A tryptophan on a strand of the cold shock-like protein CspA marked the site, alongside several phenylalanines and a lysine-bearing loop. The binder was an antibody Fv. All structures and outcomes described here were computed, and none was measured.

Target sequence: MATNIVGKVKWYNSTKNFGFIEQDNGGKDVFVHKSAIEAAGLHSLKERQEVIFDIEEKQGKAYAINLRVK

Starting Fv: VH: DVQLQESGPGLVKPSQSLSLTCTVTGYSITDLYLSNWIRQFPGNKLEWMGYIVLEEYINYNPSLKSRISITRDTSKNQFFLQLNSVTTEDTATYYCAIQYSNEYYWGQGTLVTVSA VL: DIVLTQSPTIMSVSPGEKVTLTCSASSSVNSNYFYWYQQKPGSSPKVWIYSASNLASGVPARFSGSGSGTSYSLTISSMEAEDAASYFCLQEGKGADTFGGGTKLELK

This is the structural model for those sequences.
Amino acid sequence: MATNIVGKVKWYNSTKNFGFIEQDNGGKDVFVHKSAIEAAGLHSLKERQEVIFDIEEKQGKAYAINLRVK
Amino acid sequence: DVQLQESGPGLVKPSQSLSLTCTVTGYSITDLYLSNWIRQFPGNKLEWMGYIVLEEYINYNPSLKSRISITRDTSKNQFFLQLNSVTTEDTATYYCAIQYSNEYYWGQGTLVTVSA
Amino acid sequence: DIVLTQSPTIMSVSPGEKVTLTCSASSSVNSNYFYWYQQKPGSSPKVWIYSASNLASGVPARFSGSGSGTSYSLTISSMEAEDAASYFCLQEGKGADTFGGGTKLELK
């Protein structure tokens, strides 16, 4: 599990309840669901907002967990 | 360049299942794009049917939820529509589309006629 | 589900005239997730305006979009022959994404 990854929100759709984060290290985009945003005490994410997160992999897909604002 | 192509039977009998494949080239669907099915009825009305982004993140139009299934095969770069128990009212042009942020790519569409 | 209503179904406009197409929602929608599509015969729909007011790539500057809440419009400042097409509004919501019924814009 990759930890303490820095990235920027690529987009977040508050009506679909998910979005994607671009990793600063040049890795693949990471899926973020509303549940991770709420666990961080946030209501939403804004395009280009800087965040720190850990990556959980499921079936080869990267999911953001432990989200916090940089 | 991203291209999408729908394929499947053009004629389906009532009460059977409609099955379509969307083949994507120029982009990998293992990246986190929304993979959509949309249909357009005679008379031009458009209906969003559903999308899949990840196997556990699927959203269906409530009007279709009891009979629709959307799946994908990332090894073939394809995603699929199954619509069960079709009637003549399901006759439409079916489009696949992928969405990333504000970028949308649509297939050409394939006409499916439901007729005895 | 949010119902989007577009009227009239067909609109005929002379070259050079200003065009305003409207889309009404049955309840308030988020303008950030409100779209206009253009569709010409034989082709799939194309995103024309996104987030209510932003022109998609390649869309002529004579087009504009506006609105919020339950009322949205697409405006063409001066009608040209290439603008004849069907235009559909779309909203992305928590339930189903829904399209309006479309307005066919014809050159008179």

Binder residues are labelled HC (heavy chain) or LC (light chain), and unlabelled residues belong to the target. Numbering is sequential along each chain. Each variant was compared with the template, the best design up to that point.

The first variant combined HC Asp31Phe and HC Leu34Pro in CDR-H1. HC Asp31 had formed a salt bridge with Lys28, and HC Leu34 had rested against Trp11, Lys16 and Phe18. The variant showed far poorer predicted binding and was discarded. It could not be placed reliably on the target. Loss of the charge pair or distortion of the backbone by proline may have been responsible.

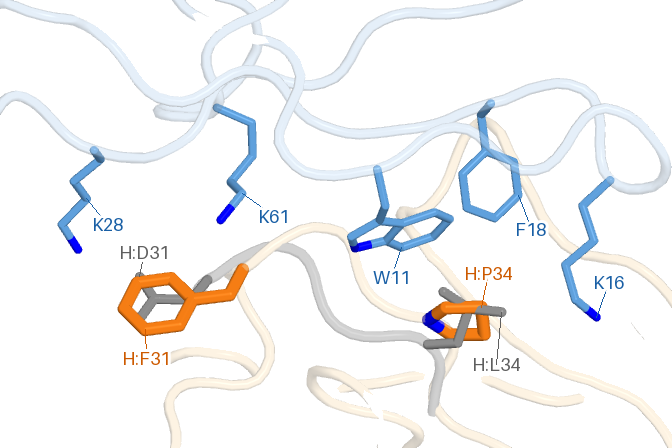
HC Asp31Phe and HC Leu34Pro laid onto the template's pose near Trp11, Lys16, Phe18 and Lys28, with old side chains gray, new ones orange and target residues blue. Each close-up shows one of several predicted models, with close polar atoms joined by dashes; the discussion ignores those that don't recur across predictions.

HC Leu34Met was paired with HC Tyr51Glu in CDR-H2. Both original residues had contacted Lys16 and Phe18, and the leucine also Trp11. The pair left the modelled hold on the target looser and was dropped. No dependable binding mode emerged. Glutamate plausibly made a poor neighbour for Phe18, although the methionine may have contributed.

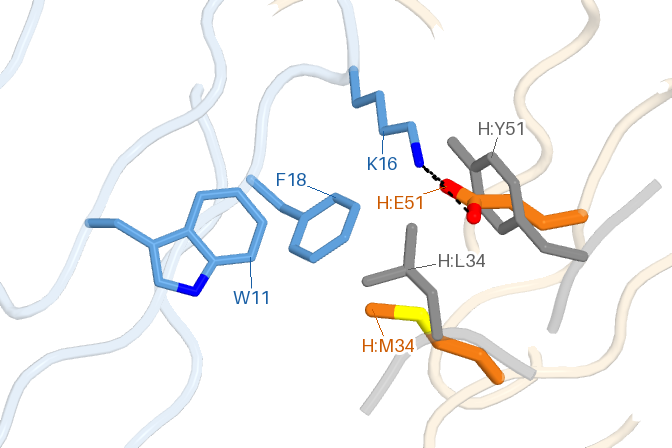
HC Leu34Met and HC Tyr51Glu with Trp11, Lys16 and Phe18.

HC Tyr100Trp in CDR-H3 accompanied LC Glu92His in CDR-L3. The tyrosine had touched Lys10 and Phe20 and hydrogen-bonded to Asp29, while the glutamate had lain against Lys16 and hydrogen-bonded to Asn13 and, through the backbone, Thr15. The complex was predicted to be looser, so the template stayed. The variant's position was uncertain. Losing either the hydroxyl beside Asp29 or the negative charge beside Lys16 could have been costly.

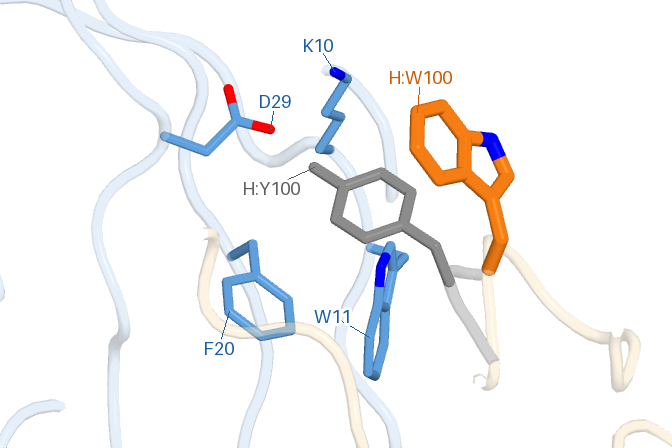
HC Tyr100Trp laid onto the template's pose, with Lys10, Trp11, Phe20 and Asp29.

HC Leu32Ala shortened a CDR-H1 side chain that had met Phe20, Val30 and Phe31, while HC Glu103Arg reversed a CDR-H3 charge with no stable target contact. Together they favored binding in the model, and this variant became the template. The alanine only grazed Phe20, and the arginine made no lasting contact. HC Tyr33 now engaged Trp11 and Phe20 and hydrogen-bonded to Asp29, while HC Leu34 lost Trp11 and HC Tyr100 lost Phe20. This rearrangement may have helped, but neither substitution could be credited alone.

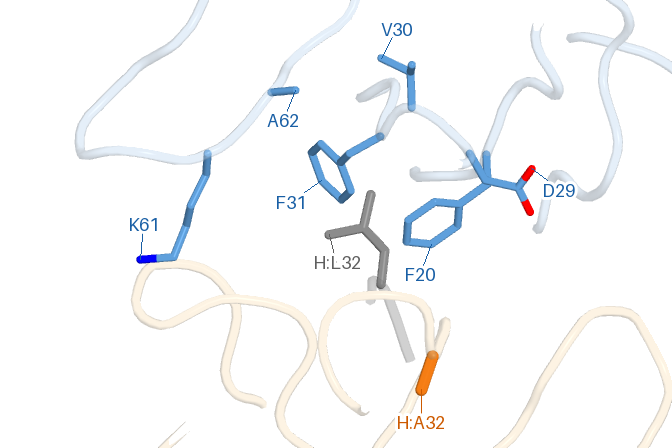
HC Leu32Ala with Phe20, Asp29, Val30 and Phe31.

HC Val53Leu in CDR-H2 was combined with LC Lys94Asn in CDR-L3. The valine had sat against Phe18 and Phe31, and the lysine had brushed Thr15. For predicted binding, the combination was detrimental, and it was not kept. The leucine retained both phenylalanines, and the asparagine gained closer contact and a backbone hydrogen bond with Thr15. However, HC Leu54 lost Phe31, suggesting that the larger residue displaced its neighbour.

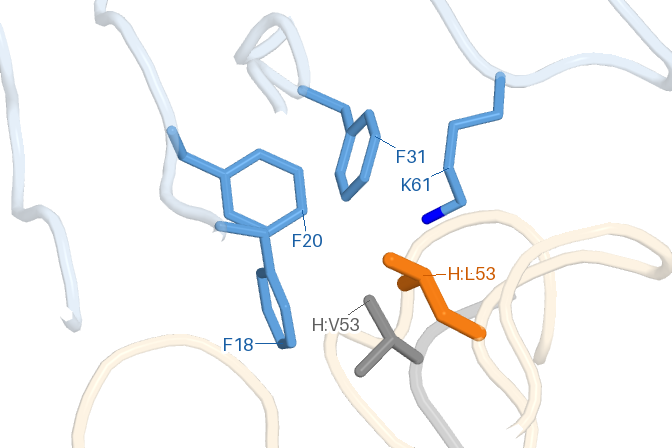
HC Val53Leu with Phe18, Phe20, Phe31 and Lys61.

LC Lys94Ser alone replaced the same lysine at the edge of Thr15. The variant showed essentially unchanged predicted binding and was not adopted. Serine met Thr15 just as lightly, implying that the long, charged side chain had contributed little.

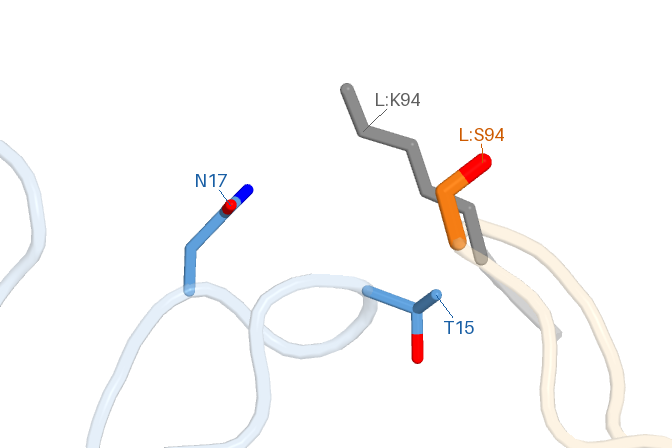
LC Lys94Ser with Thr15 and Asn17.

HC Glu56Ser in CDR-H2 was joined with LC Tyr33Asp in CDR-L1. The glutamate had hydrogen-bonded to Tyr63. The tyrosine had covered Asn13 and Thr15 and hydrogen-bonded to Ser14 and the Tyr12 backbone. The computed hold became looser, and both substitutions were rejected. The model gave no trustworthy placement, perhaps because polar contacts were disturbed on both sides of the site at once.

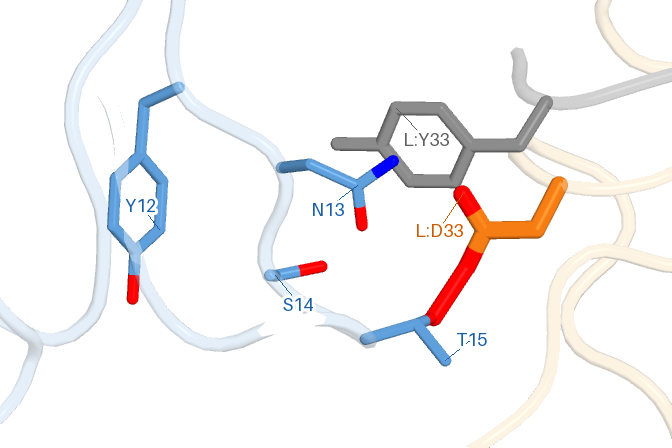
LC Tyr33Asp with Tyr12, Asn13, Ser14 and Thr15.

HC Ala32Met and HC Gln99Met altered a slight contact with Phe20 and a CDR-H3 contact with Trp11, respectively. The modelled complex was likely no different in strength, and the template was retained. HC Met99 still lay against Trp11, HC Met32 found no consistent partner, and HC Tyr33 settled against Asp29. Smallness at HC position 32 therefore did not appear essential.

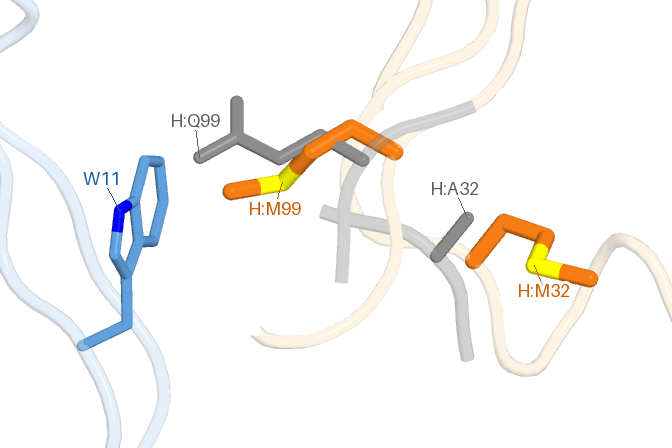
HC Ala32Met and HC Gln99Met with Trp11.

HC Leu34Ile and HC Glu56Asp were conservative substitutions of residues that had contacted Lys16 and Phe18, and hydrogen-bonded to Tyr63, respectively. The pair favored predicted binding and was carried forward. The binder shifted: isoleucine added Trp11 to the leucine's contacts, aspartate kept the Tyr63 bond, and HC Ala32 met Trp11 and formed a backbone hydrogen bond with it. HC Tyr33 left Trp11 and Phe20, and HC Asp31 exchanged its Lys28 salt bridge for proximity to the like-charged Asp29. A better fit around Trp11 may have outweighed these costs.

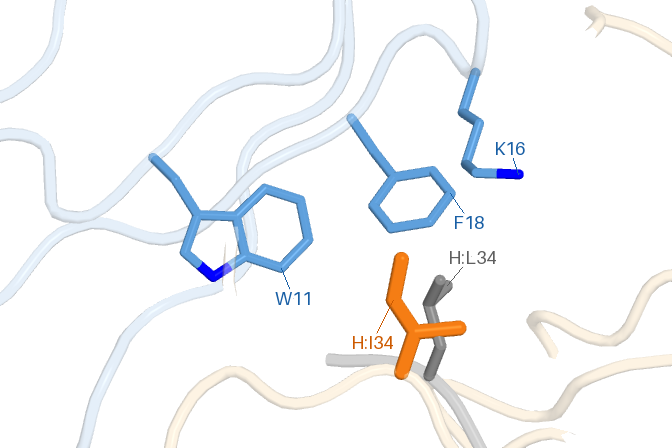
HC Leu34Ile with Trp11, Lys16 and Phe18.

LC Tyr33Thr was combined with LC Lys94Tyr. The original tyrosine had contacted Asn13 and Thr15 and hydrogen-bonded to Ser14, while the lysine had skimmed Thr15 and Asn17. The computed effect on binding was neutral, and neither was retained. Threonine touched and hydrogen-bonded to Thr15, and the new tyrosine lay against Lys16 and Asn17. Either the lost contacts were dispensable or the new ones compensated.

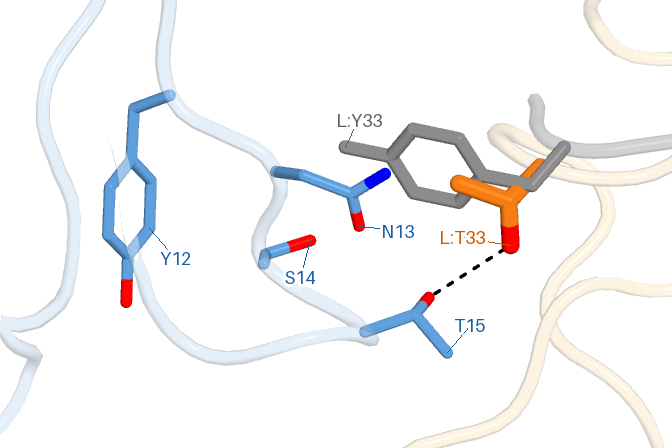
LC Tyr33Thr with Tyr12, Asn13, Ser14 and Thr15.

HC Tyr51Thr alone removed the ring that had rested against Lys16 and Phe18. This variant showed far poorer predicted binding and was discarded. No reliable complex was obtained. Threonine was probably too short to cover the phenylalanine and the lysine's aliphatic stem, consistent with the earlier result for glutamate at this position.

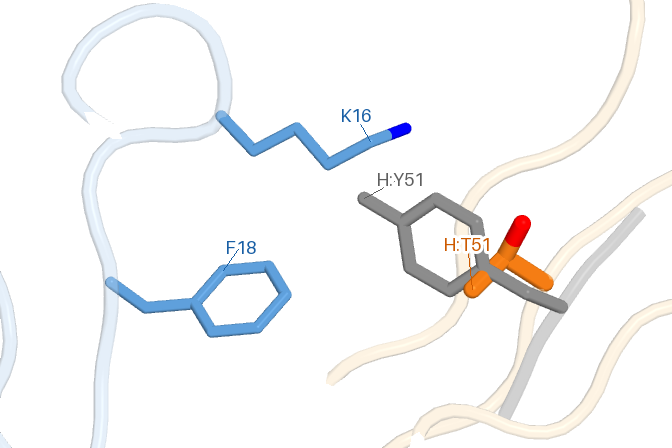
HC Tyr51Thr with Lys16 and Phe18.

HC Asp56Glu restored the longer acid at the hydrogen bond to Tyr63, while LC Asn32Asp changed a CDR-L1 residue without persistent target contact. The expected hold remained about as it was, as did the template. Glutamate kept the bond and HC Leu54 reached Lys61, but HC Val53 lost Phe31, HC Tyr57 lost Phe18, and LC Glu92 no longer lay against Lys16. Either acid seemed adequate, pointing indirectly to HC Leu34Ile as the source of the earlier gain.

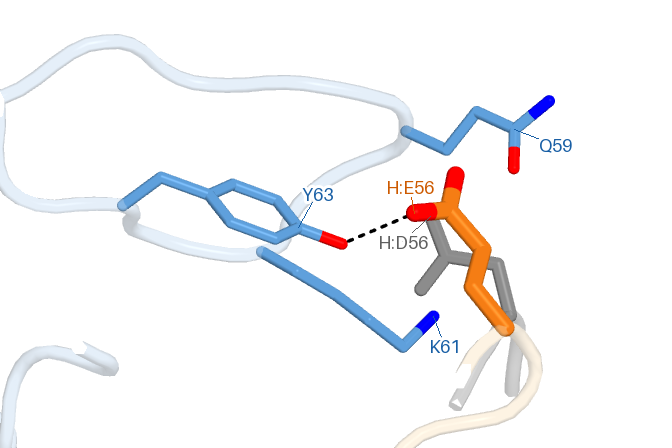
HC Asp56Glu with Gln59, Lys61 and Tyr63.

HC Leu54Ile and HC Tyr57His both fell in CDR-H2. The leucine had touched Phe31 and Tyr63, and the tyrosine had spanned Phe18, Phe31 and His33, hydrogen-bonding to the histidine. The complex was predicted to be about as tight as before, and the pair was set aside. Isoleucine preserved the leucine's contacts, the new histidine kept only Phe31, and LC Tyr33 lost a hydrogen bond to Ser14. Coverage of Phe31 may have mattered more than the bond to His33.

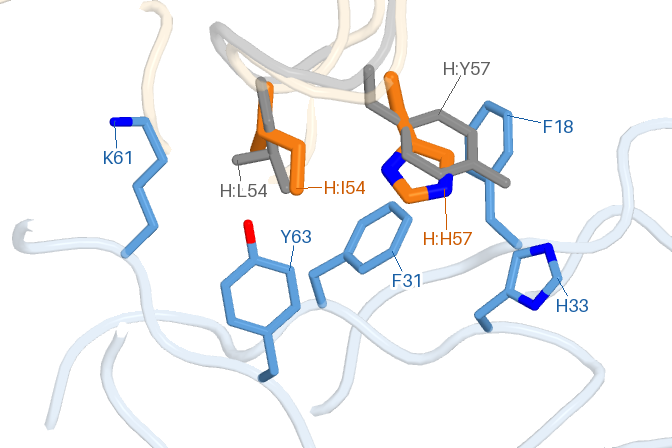
HC Leu54Ile and HC Tyr57His with Phe18, Phe31, His33 and Tyr63.

HC Val53Thr was paired with LC Gly93Ile in CDR-L3. The valine had nestled among Phe18, Phe20 and Phe31, and the glycine had lightly touched Thr15 and Lys16. The substitutions strongly disfavored binding in the model and were dropped. The binder's placement was unresolved. A hydroxyl among aromatic rings, or a branched side chain in place of flexible glycine, could each have explained this.

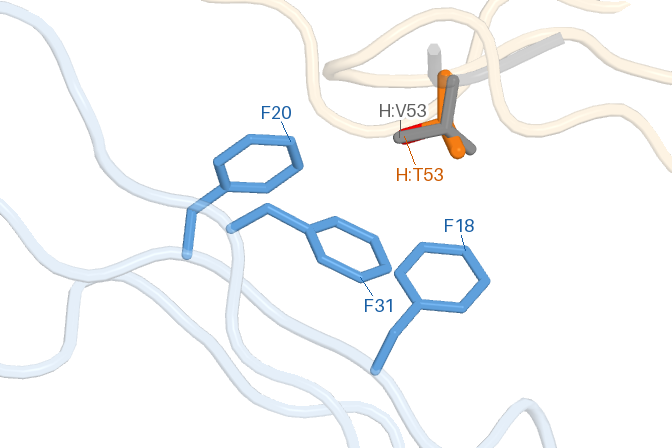
HC Val53Thr laid onto the template's pose, with Phe18, Phe20 and Phe31.

HC Tyr104Trp enlarged a CDR-H3 residue that had no sustained contact with the target. For predicted binding it was beneficial, and it was kept. The tryptophan made no steady contact either, although HC Leu54 gained Lys61. That contact had appeared before without benefit, so the contacts did not explain the result.

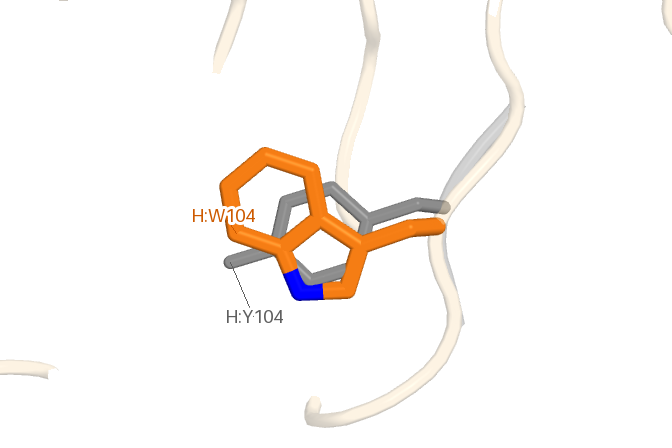
HC Tyr104Trp, with no target residue close enough to be drawn.

The best design overall carried HC Leu32Ala, Leu34Ile, Glu56Asp, Glu103Arg and Tyr104Trp. It was predicted to bind far better than the starting Fv, with moderate confidence in the modelled interface.

Final Fv: VH: DVQLQESGPGLVKPSQSLSLTCTVTGYSITDAYISNWIRQFPGNKLEWMGYIVLEDYINYNPSLKSRISITRDTSKNQFFLQLNSVTTEDTATYYCAIQYSNRWYWGQGTLVTVSA VL: DIVLTQSPTIMSVSPGEKVTLTCSASSSVNSNYFYWYQQKPGSSPKVWIYSASNLASGVPARFSGSGSGTSYSLTISSMEAEDAASYFCLQEGKGADTFGGGTKLELK

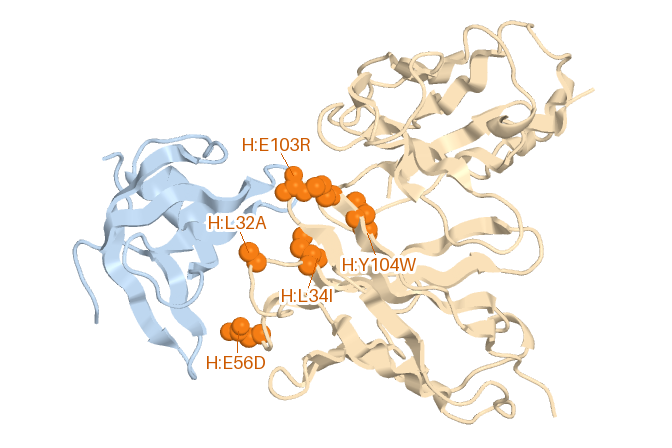
The final complex, with the target pale blue, the binder pale orange and side chains that differ from the start as orange spheres.

The predictions favored hydrophobic and aromatic cover for Trp11, Phe18, Phe20 and Phe31. The clearest requirement was a large ring at HC 51, against Lys16 and Phe18. The best design also placed isoleucine at HC 34, a compact nonpolar valine at HC 53 among the phenylalanines, and tyrosine at HC 100 against Lys10 and Trp11. Around this core, either acid at HC 56 suited Tyr63, and LC Glu92 and Asp97 formed salt bridges with Lys16, although the latter was never varied. HC 32, 54 and 57 and LC 94 tolerated some change, and tryptophan at HC 104 apparently helped indirectly.

The predictions argued most directly against a small side chain at HC 51. On the weaker evidence of paired substitutions, they also disfavored an acid at HC 51 or LC 33, proline or methionine at HC 34, a larger or polar residue at HC 53, added bulk at LC 93 or HC 100, and loss of the acids facing Tyr63 and Lys16.